# A helical minibinder against a Croceicoccus naphthovorans globin

The binder covers a surface of the Croceicoccus naphthovorans globin formed by a proline-containing stretch near the N terminus, a tryptophan and the glycine-rich loop after it, and one face of the C-terminal helix. Helices 1 and 4 of the binder supply most of the contacts. All structures and outcomes here are computed, and none rests on a measured affinity.

Target sequence: MTTVREPTTPYEALGGADTFRRIVDRFYDLMDSEPRFAELRAMHAADLAPMREALASFLGGWAGGPRDWFEANPGRCMFSVHGEFPIDATTAGQWADAMKQAISEADMPSADLAAQLSQRLTAMARAMGAN

Starting binder: SMSALDIFRLGLYIALILSGEEDSERLKEIAIEELKNSDNPYAKKTLKYLRQFLKAPKGSKESRRLARKVLREFDRFAPEEYYQ

Changes always refer to the binder. Each design is made from, and compared with, the best so far, called the working design.

## The ends of the binder helices

The first design is S19A+Y83H. S19 rests against target A123, while Y83 lies on target G64 and R67 and hydrogen bonds to the G64 and G65 backbone. Predicted affinity improves, and both changes are kept. A19 still meets A123, and H83 retains the G64 bond. Alanine suits a helix and a small nonpolar partner, which may help, but the contacts do not explain the gain.

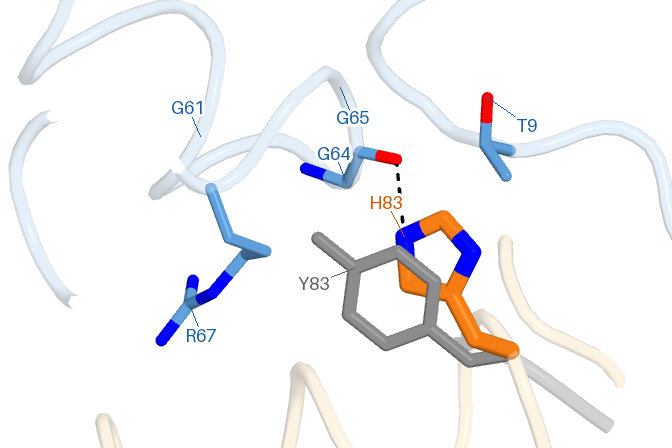
Binder change Y83H near target G64, G65 and R67, with the old side chain gray, the new one orange and target residues blue. In every panel, a dashed line is a polar contact in that particular model; some don't hold up in repeat predictions, and the text doesn't count them.

R9N+L12M alters R9, which grazes target D112 and Q116, and L12, which lies across target Q116, Q119 and R120. If these changes are made, the binder is expected to bind far worse. No reliable placement emerges. Leucine may fit these long polar side chains better than flexible methionine, or asparagine may weaken the helix.

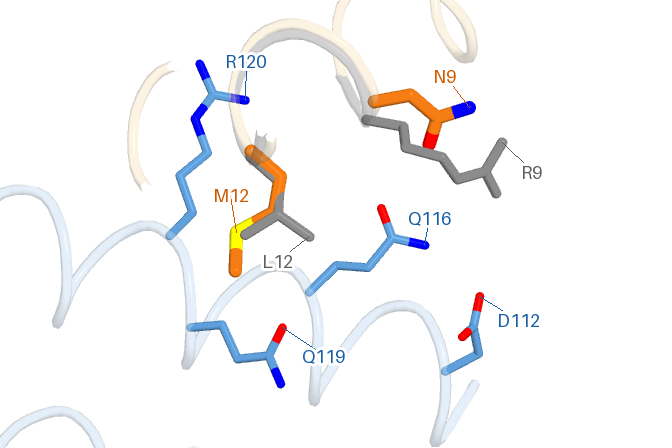
R9N+L12M laid onto the earlier pose, beside target D112, Q116, Q119 and R120.

In L5F+R68I, the old leucine touches target P10 and the old arginine touches target M128. Applied to this binder, the pair is predicted to be beneficial, and it joins the working design. F5 spreads over target T8, T9, P10 and L113, while I68 stays on M128. Binder F8 shifts from target R120 toward A63 and L113. A broader ring and a nonpolar partner for methionine are both plausible contributors.

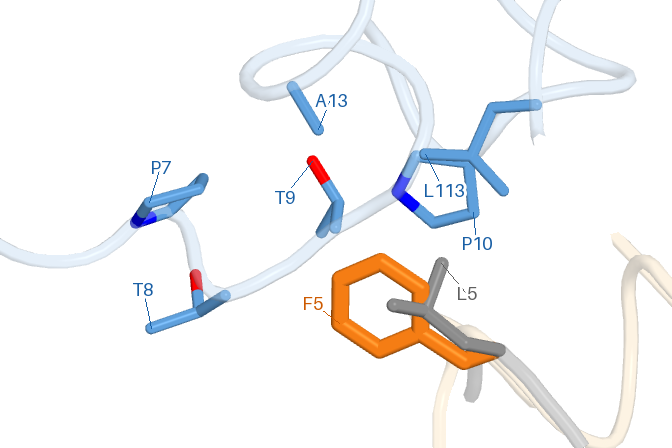
L5F among target P7, T8, T9, P10, A13 and L113.

## Around target W62 and its neighbors

D75I+Y82W replaces D75, which hydrogen bonds to target W62 and touches F70, and Y82, which bonds to the W62 backbone and covers W62, A63 and G64. As modeled, it greatly impairs binding. I75 contacts target F58, W62 and F70 but cannot hydrogen bond, and W82 moves out to G64, G65 and R67. Binder H83 also loses loop contacts, so the added bulk may displace this end of the helix.

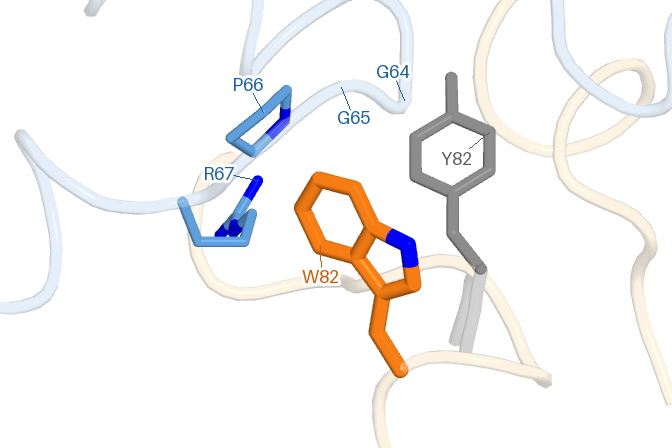
Y82W near target G64, G65, P66 and R67, with the old binder laid onto the new pose.

F8V+P79R changes F8, nestled among target P10, A63, L113, Q116 and L117, and P79, which lies against target R67 and F70. For predicted binding, this is very harmful. The binder adopts a different pose, with V8 against target W62, R120, L121 and M124 and R79 finding no lasting partner. Valine probably underfills the ring's site, and R79 may be repelled by target R67.

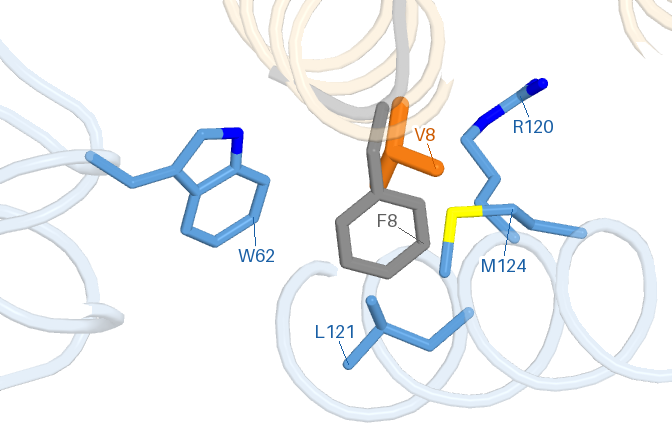
F8V near target W62, R120, L121 and M124, with the old binder laid onto the new pose.

E21R+D75G takes E21, salt-bridged to target R126, together with D75 at target W62 and F70. If we introduce it, we see much looser predicted binding. R21 has no stable contact, G75 makes only a backbone bond to target R67, and binder P79 and Y82 lose interactions. Charge reversal and a helix-loosening glycine could each be responsible.

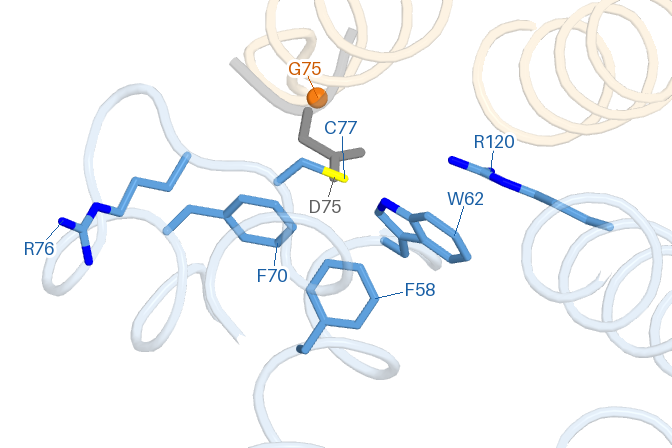
D75G near target F58, W62, F70 and R120.

G11E+R72Y involves two peripheral residues: G11 skims target R120, and R72 skims target G75, C77 and S80. Predicted affinity is severely compromised. E11 forms a salt bridge with R120, while Y72 makes no lasting contact. The contacts leave the loss unexplained, although a side chain at 11 could crowd the approach of helix 1.

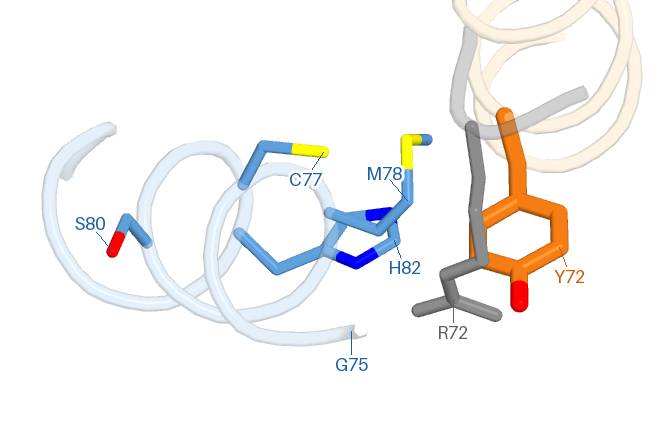
R72Y near target G75, C77, M78, S80 and H82.

In A4N+D75T+R76E+P79Q, A4 starts against target T9, D75 against W62 and F70, R76 against G75, and P79 against R67 and F70. With these changes, the binder is expected to bind about equally well, and the working design stays. N4 hydrogen bonds to the target T8 backbone, and Q79 to R67 and the G61 backbone. T75 touches only F70, E76 disengages, and binder Y82 leaves target W62, so gains and losses may cancel.

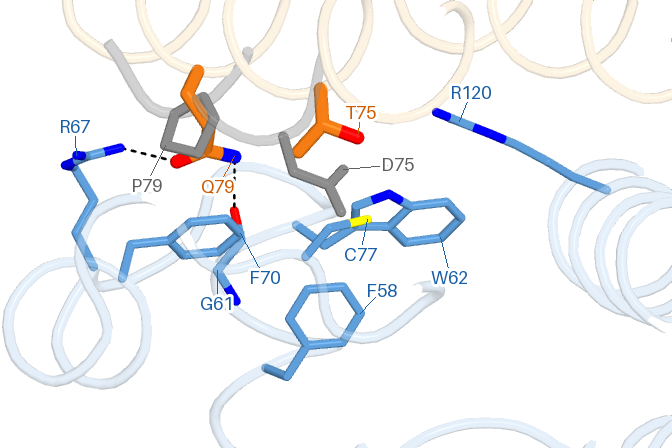
D75T+P79Q near target G61, W62, R67 and F70.

L71E+Y82W replaces L71, on target M128, and Y82, on target W62, A63 and G64. The combination is predicted to be detrimental. E71 sits among target C77, F79 and M124, a nonpolar setting likely to disfavor a charge, and binder I68 loses M128. W82 touches only G64, again giving up tyrosine's backbone bond.

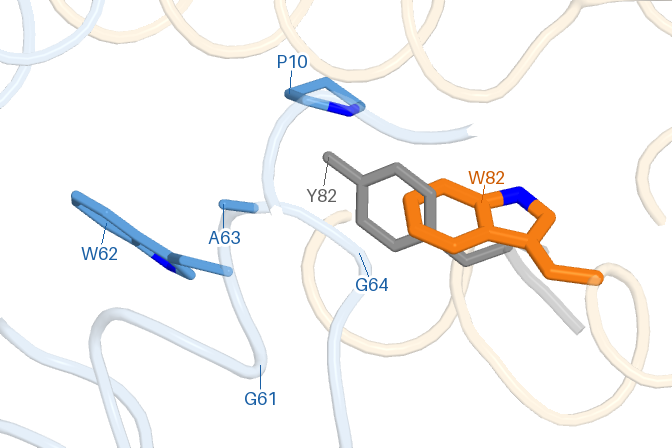
Y82W near target P10, G61, W62, A63 and G64.

## The rim near target R67, R120 and R126

F74L+E80R alters residues that only brush the target, F74 at R120 and E80 at R67. In the model, it appears to impair binding. L74 remains marginal and R80 lies against target R67, while binder P79 loses R67 and F70. Like charges may unsettle this edge, or F74 may be needed to support the binder's fold.

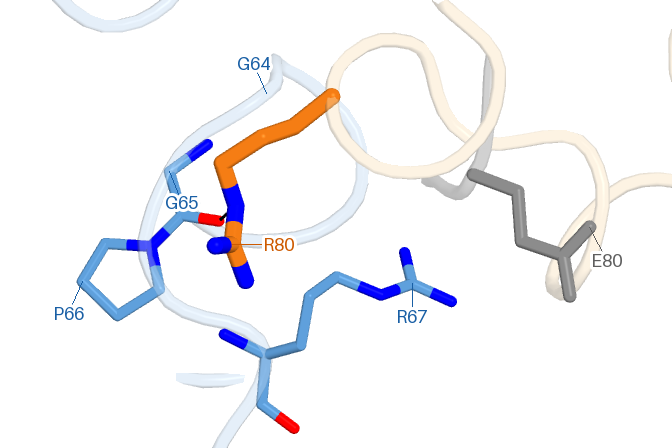
E80R near target G64, G65, P66 and R67, with the old binder laid onto the new pose.

L16M+E21R pairs L16, faintly in contact with target A123, with E21, the partner of target R126. For binding, the predicted effect is harmful. M16 has no consistent contact, and R21 merely grazes A123 and R126. Replacing a salt bridge with facing positive charges is the likeliest cause, though it is not tested alone.

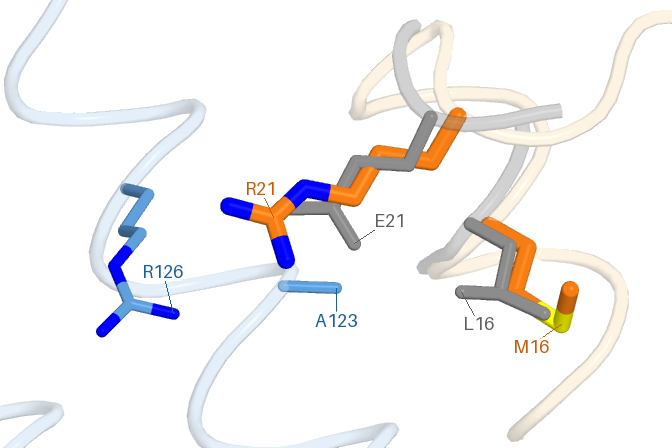
L16M+E21R beside target A123 and R126.

A15V+L18H+E21Y+D75E changes A15 on target R120, L18 at the fringe of A127, E21 at R126, and D75 at W62 and F70. Introducing it gives far looser predicted binding. The model cannot place the binder with confidence. Branching at the close contact with R120, loss of the salt bridge and a longer acid at 75 are all candidates.

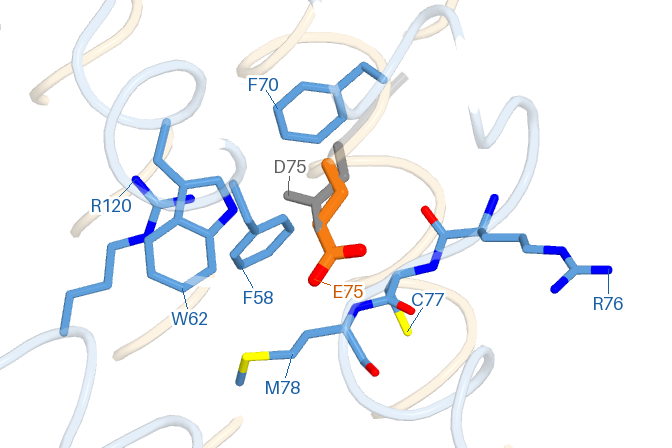
D75E laid onto the earlier pose, near target F58, W62, F70 and R120.

## The nonpolar patches at target M124 and P10

In L18A+L71F+D75T+P79Q, L18 initially skims target A127, L71 touches M128, D75 meets W62 and F70, and P79 meets R67 and F70. Predicted affinity improves, and this becomes the working design. F71 spans target M124, A127 and M128, while A18 stays peripheral. T75 rests on target W62 and F70, and Q79 touches F70 and bonds to the G61 backbone. Because D75T+P79Q also appears in a neutral design, the wider coverage by F71 is an attractive explanation, but the accompanying changes differ and none is isolated.

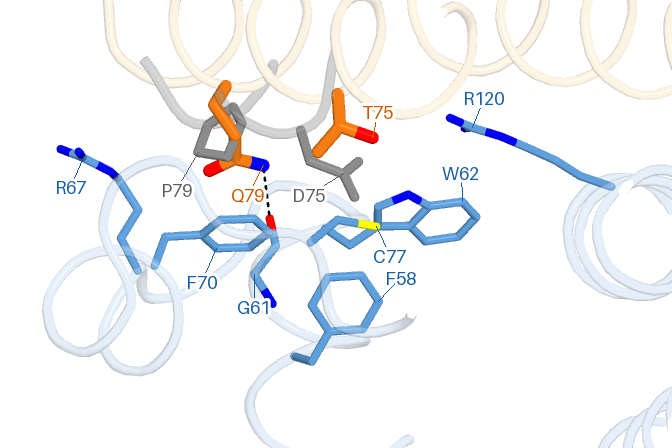
D75T+P79Q near target F58, G61, W62, R67 and F70.

F8W+T75D enlarges F8, which contacts target P10, A63, Q116 and L117, and restores aspartate where T75 meets W62 and F70. If it is made, the binder is predicted to bind worse. W8 reaches target L14 and W62 and hydrogen bonds to Q116, while D75 bonds to W62 and forms a salt bridge with R120. However, binder R64 and F71 both leave target M128. The larger ring may shift the binder at a cost the new bonds do not repay.

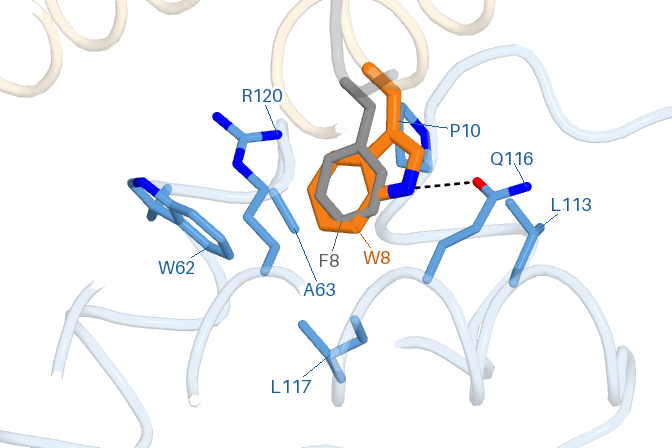
F8W among target P10, W62, A63, L113, Q116, L117 and R120.

F5L+Q79M replaces F5, which covers target P7 through P10, A13 and L113, and Q79, at target G61 and F70. It is predicted to be roughly neutral and is not carried forward. L5 touches only P10, while M79 lies against target G61, R67 and F70 without the hydrogen bond. Methionine may offset the smaller leucine, or the ring may matter less than its contacts suggest.

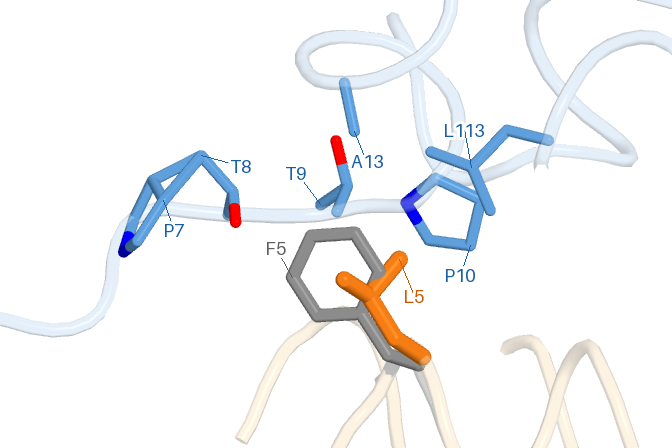
F5L among target P7, T8, T9, P10, A13 and L113.

F5M+F71I removes the ring of F5 from the patch around target P10 and that of F71 from target M124, A127 and M128. As modeled, this impairs binding. M5 keeps P10, A13 and L113, I71 loses A127, and binder F8 loses target A63 and Q116. Since leucine at 5 is tolerated in the preceding design, the branched isoleucine at 71 is a reasonable suspect.

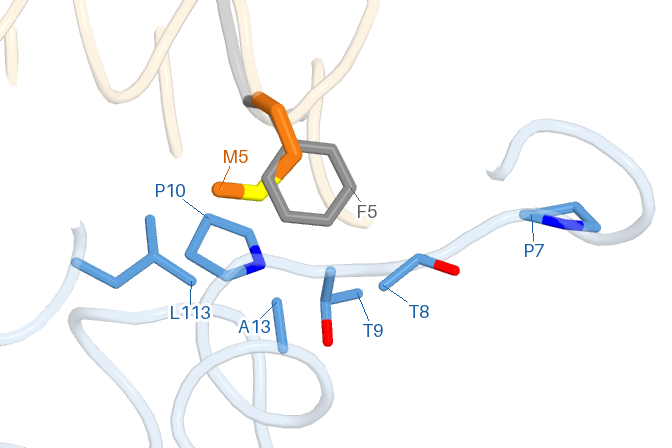
F5M among target P7, T8, T9, P10, A13 and L113.

F5Y+A15M+A18R+R64K alters F5 around target P10, A15 on R120 and A18 near A127, plus R64, which touches target M128 and hydrogen bonds to N131 and the A130 backbone. The predicted effect is very harmful. Y5 loses target P7 and T8, M15 extends to W62, A123 and M124, and R18 meets A127. K64 touches only N131, without hydrogen bonds. Binder F71 leaves target A127 and M128, suggesting that the added bulk pushes it aside.

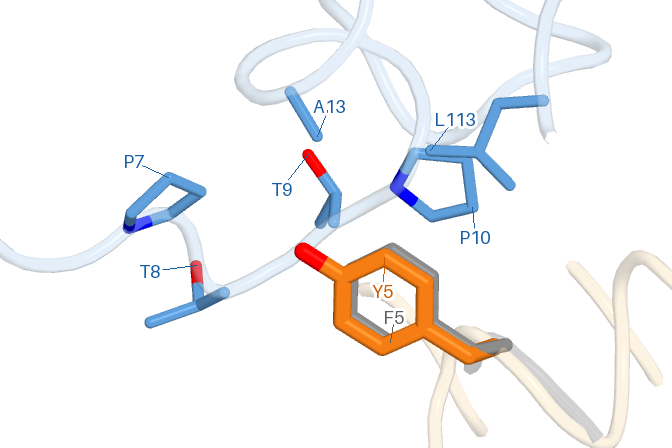
F5Y among target P7, T8, T9, P10, A13 and L113.

## Around target R120

G11K+F74L changes two residues that lightly touch target R120. If we introduce it, we expect much looser binding. No dependable pose results. Lysine would put a positive charge beside R120, but glutamate at 11 also appears in a much weaker design, so limited space may matter more than charge. F74L may contribute too.

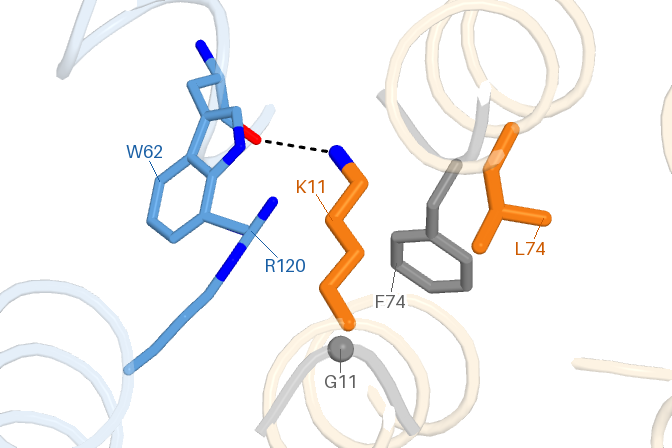
G11K+F74L near target W62 and R120.

F8P+F74W replaces F8, set against target P10, A63, Q116 and L117, and F74, at the edge of target R120. Predicted affinity is severely compromised. The binder's position is left uncertain. Proline removes the ring and probably distorts helix 1, which prevents any separate judgment of W74.

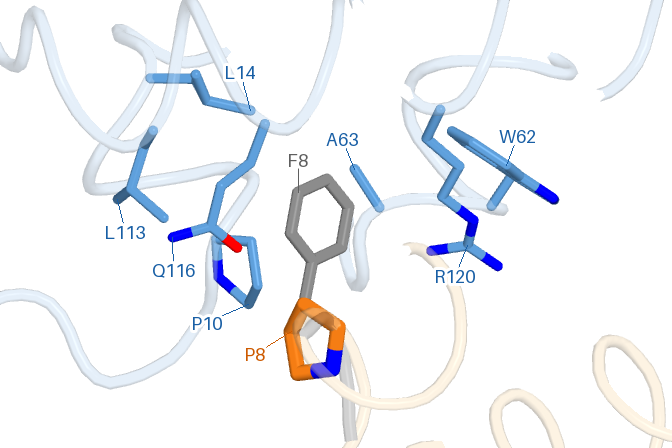
F8P laid onto the earlier pose, among target P10, L14, W62, A63, L113, Q116 and R120.

## The resulting interface

The best design carries L5F+L18A+S19A+R68I+L71F+D75T+P79Q+Y83H. It has a confidently modeled interface and is predicted to bind far better than the starting binder.

Final binder: SMSAFDIFRLGLYIALIAAGEEDSERLKEIAIEELKNSDNPYAKKTLKYLRQFLKAPKGSKESRRLAIKVFREFTRFAQEEYHQ

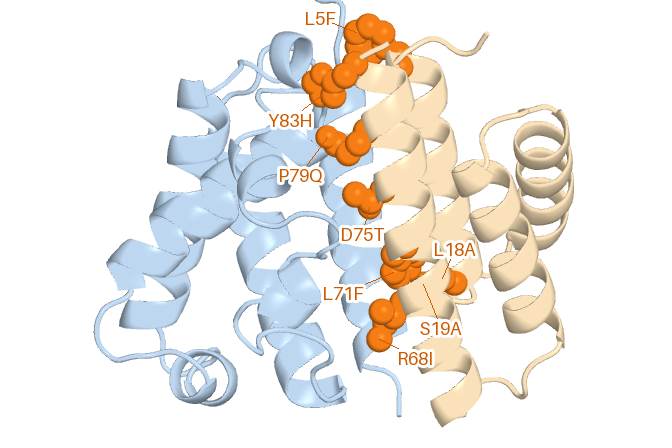
The final complex, with the target pale blue, the binder pale orange and side chains that differ from the start as orange spheres.

Because the changes come in groups, preferences at single positions remain inferences. On helix 1, the predictions favor phenylalanine at 8, between target P10 and L117, and phenylalanine or possibly leucine at 5. L12 lies across the target's C-terminal helix, with small residues at 11, 15 and 19 allowing a close approach to R120 and A123.

On helix 4, they favor nonpolar I68 and F71 at the target M128 patch, with R64 bonding to the target's C terminus. Threonine suits binder position 75 against target W62 and F70, and glutamine or methionine fits at 79. Y82 and H83 cover the target's glycine-rich loop.

The predictions argue against a charge at binder position 71, tryptophan at 82, bulk at 11 or 15, and arginine facing target R67 or R126. They also favor retaining binder F8, E21 and F74, since every design that replaces one of them is predicted to bind worse.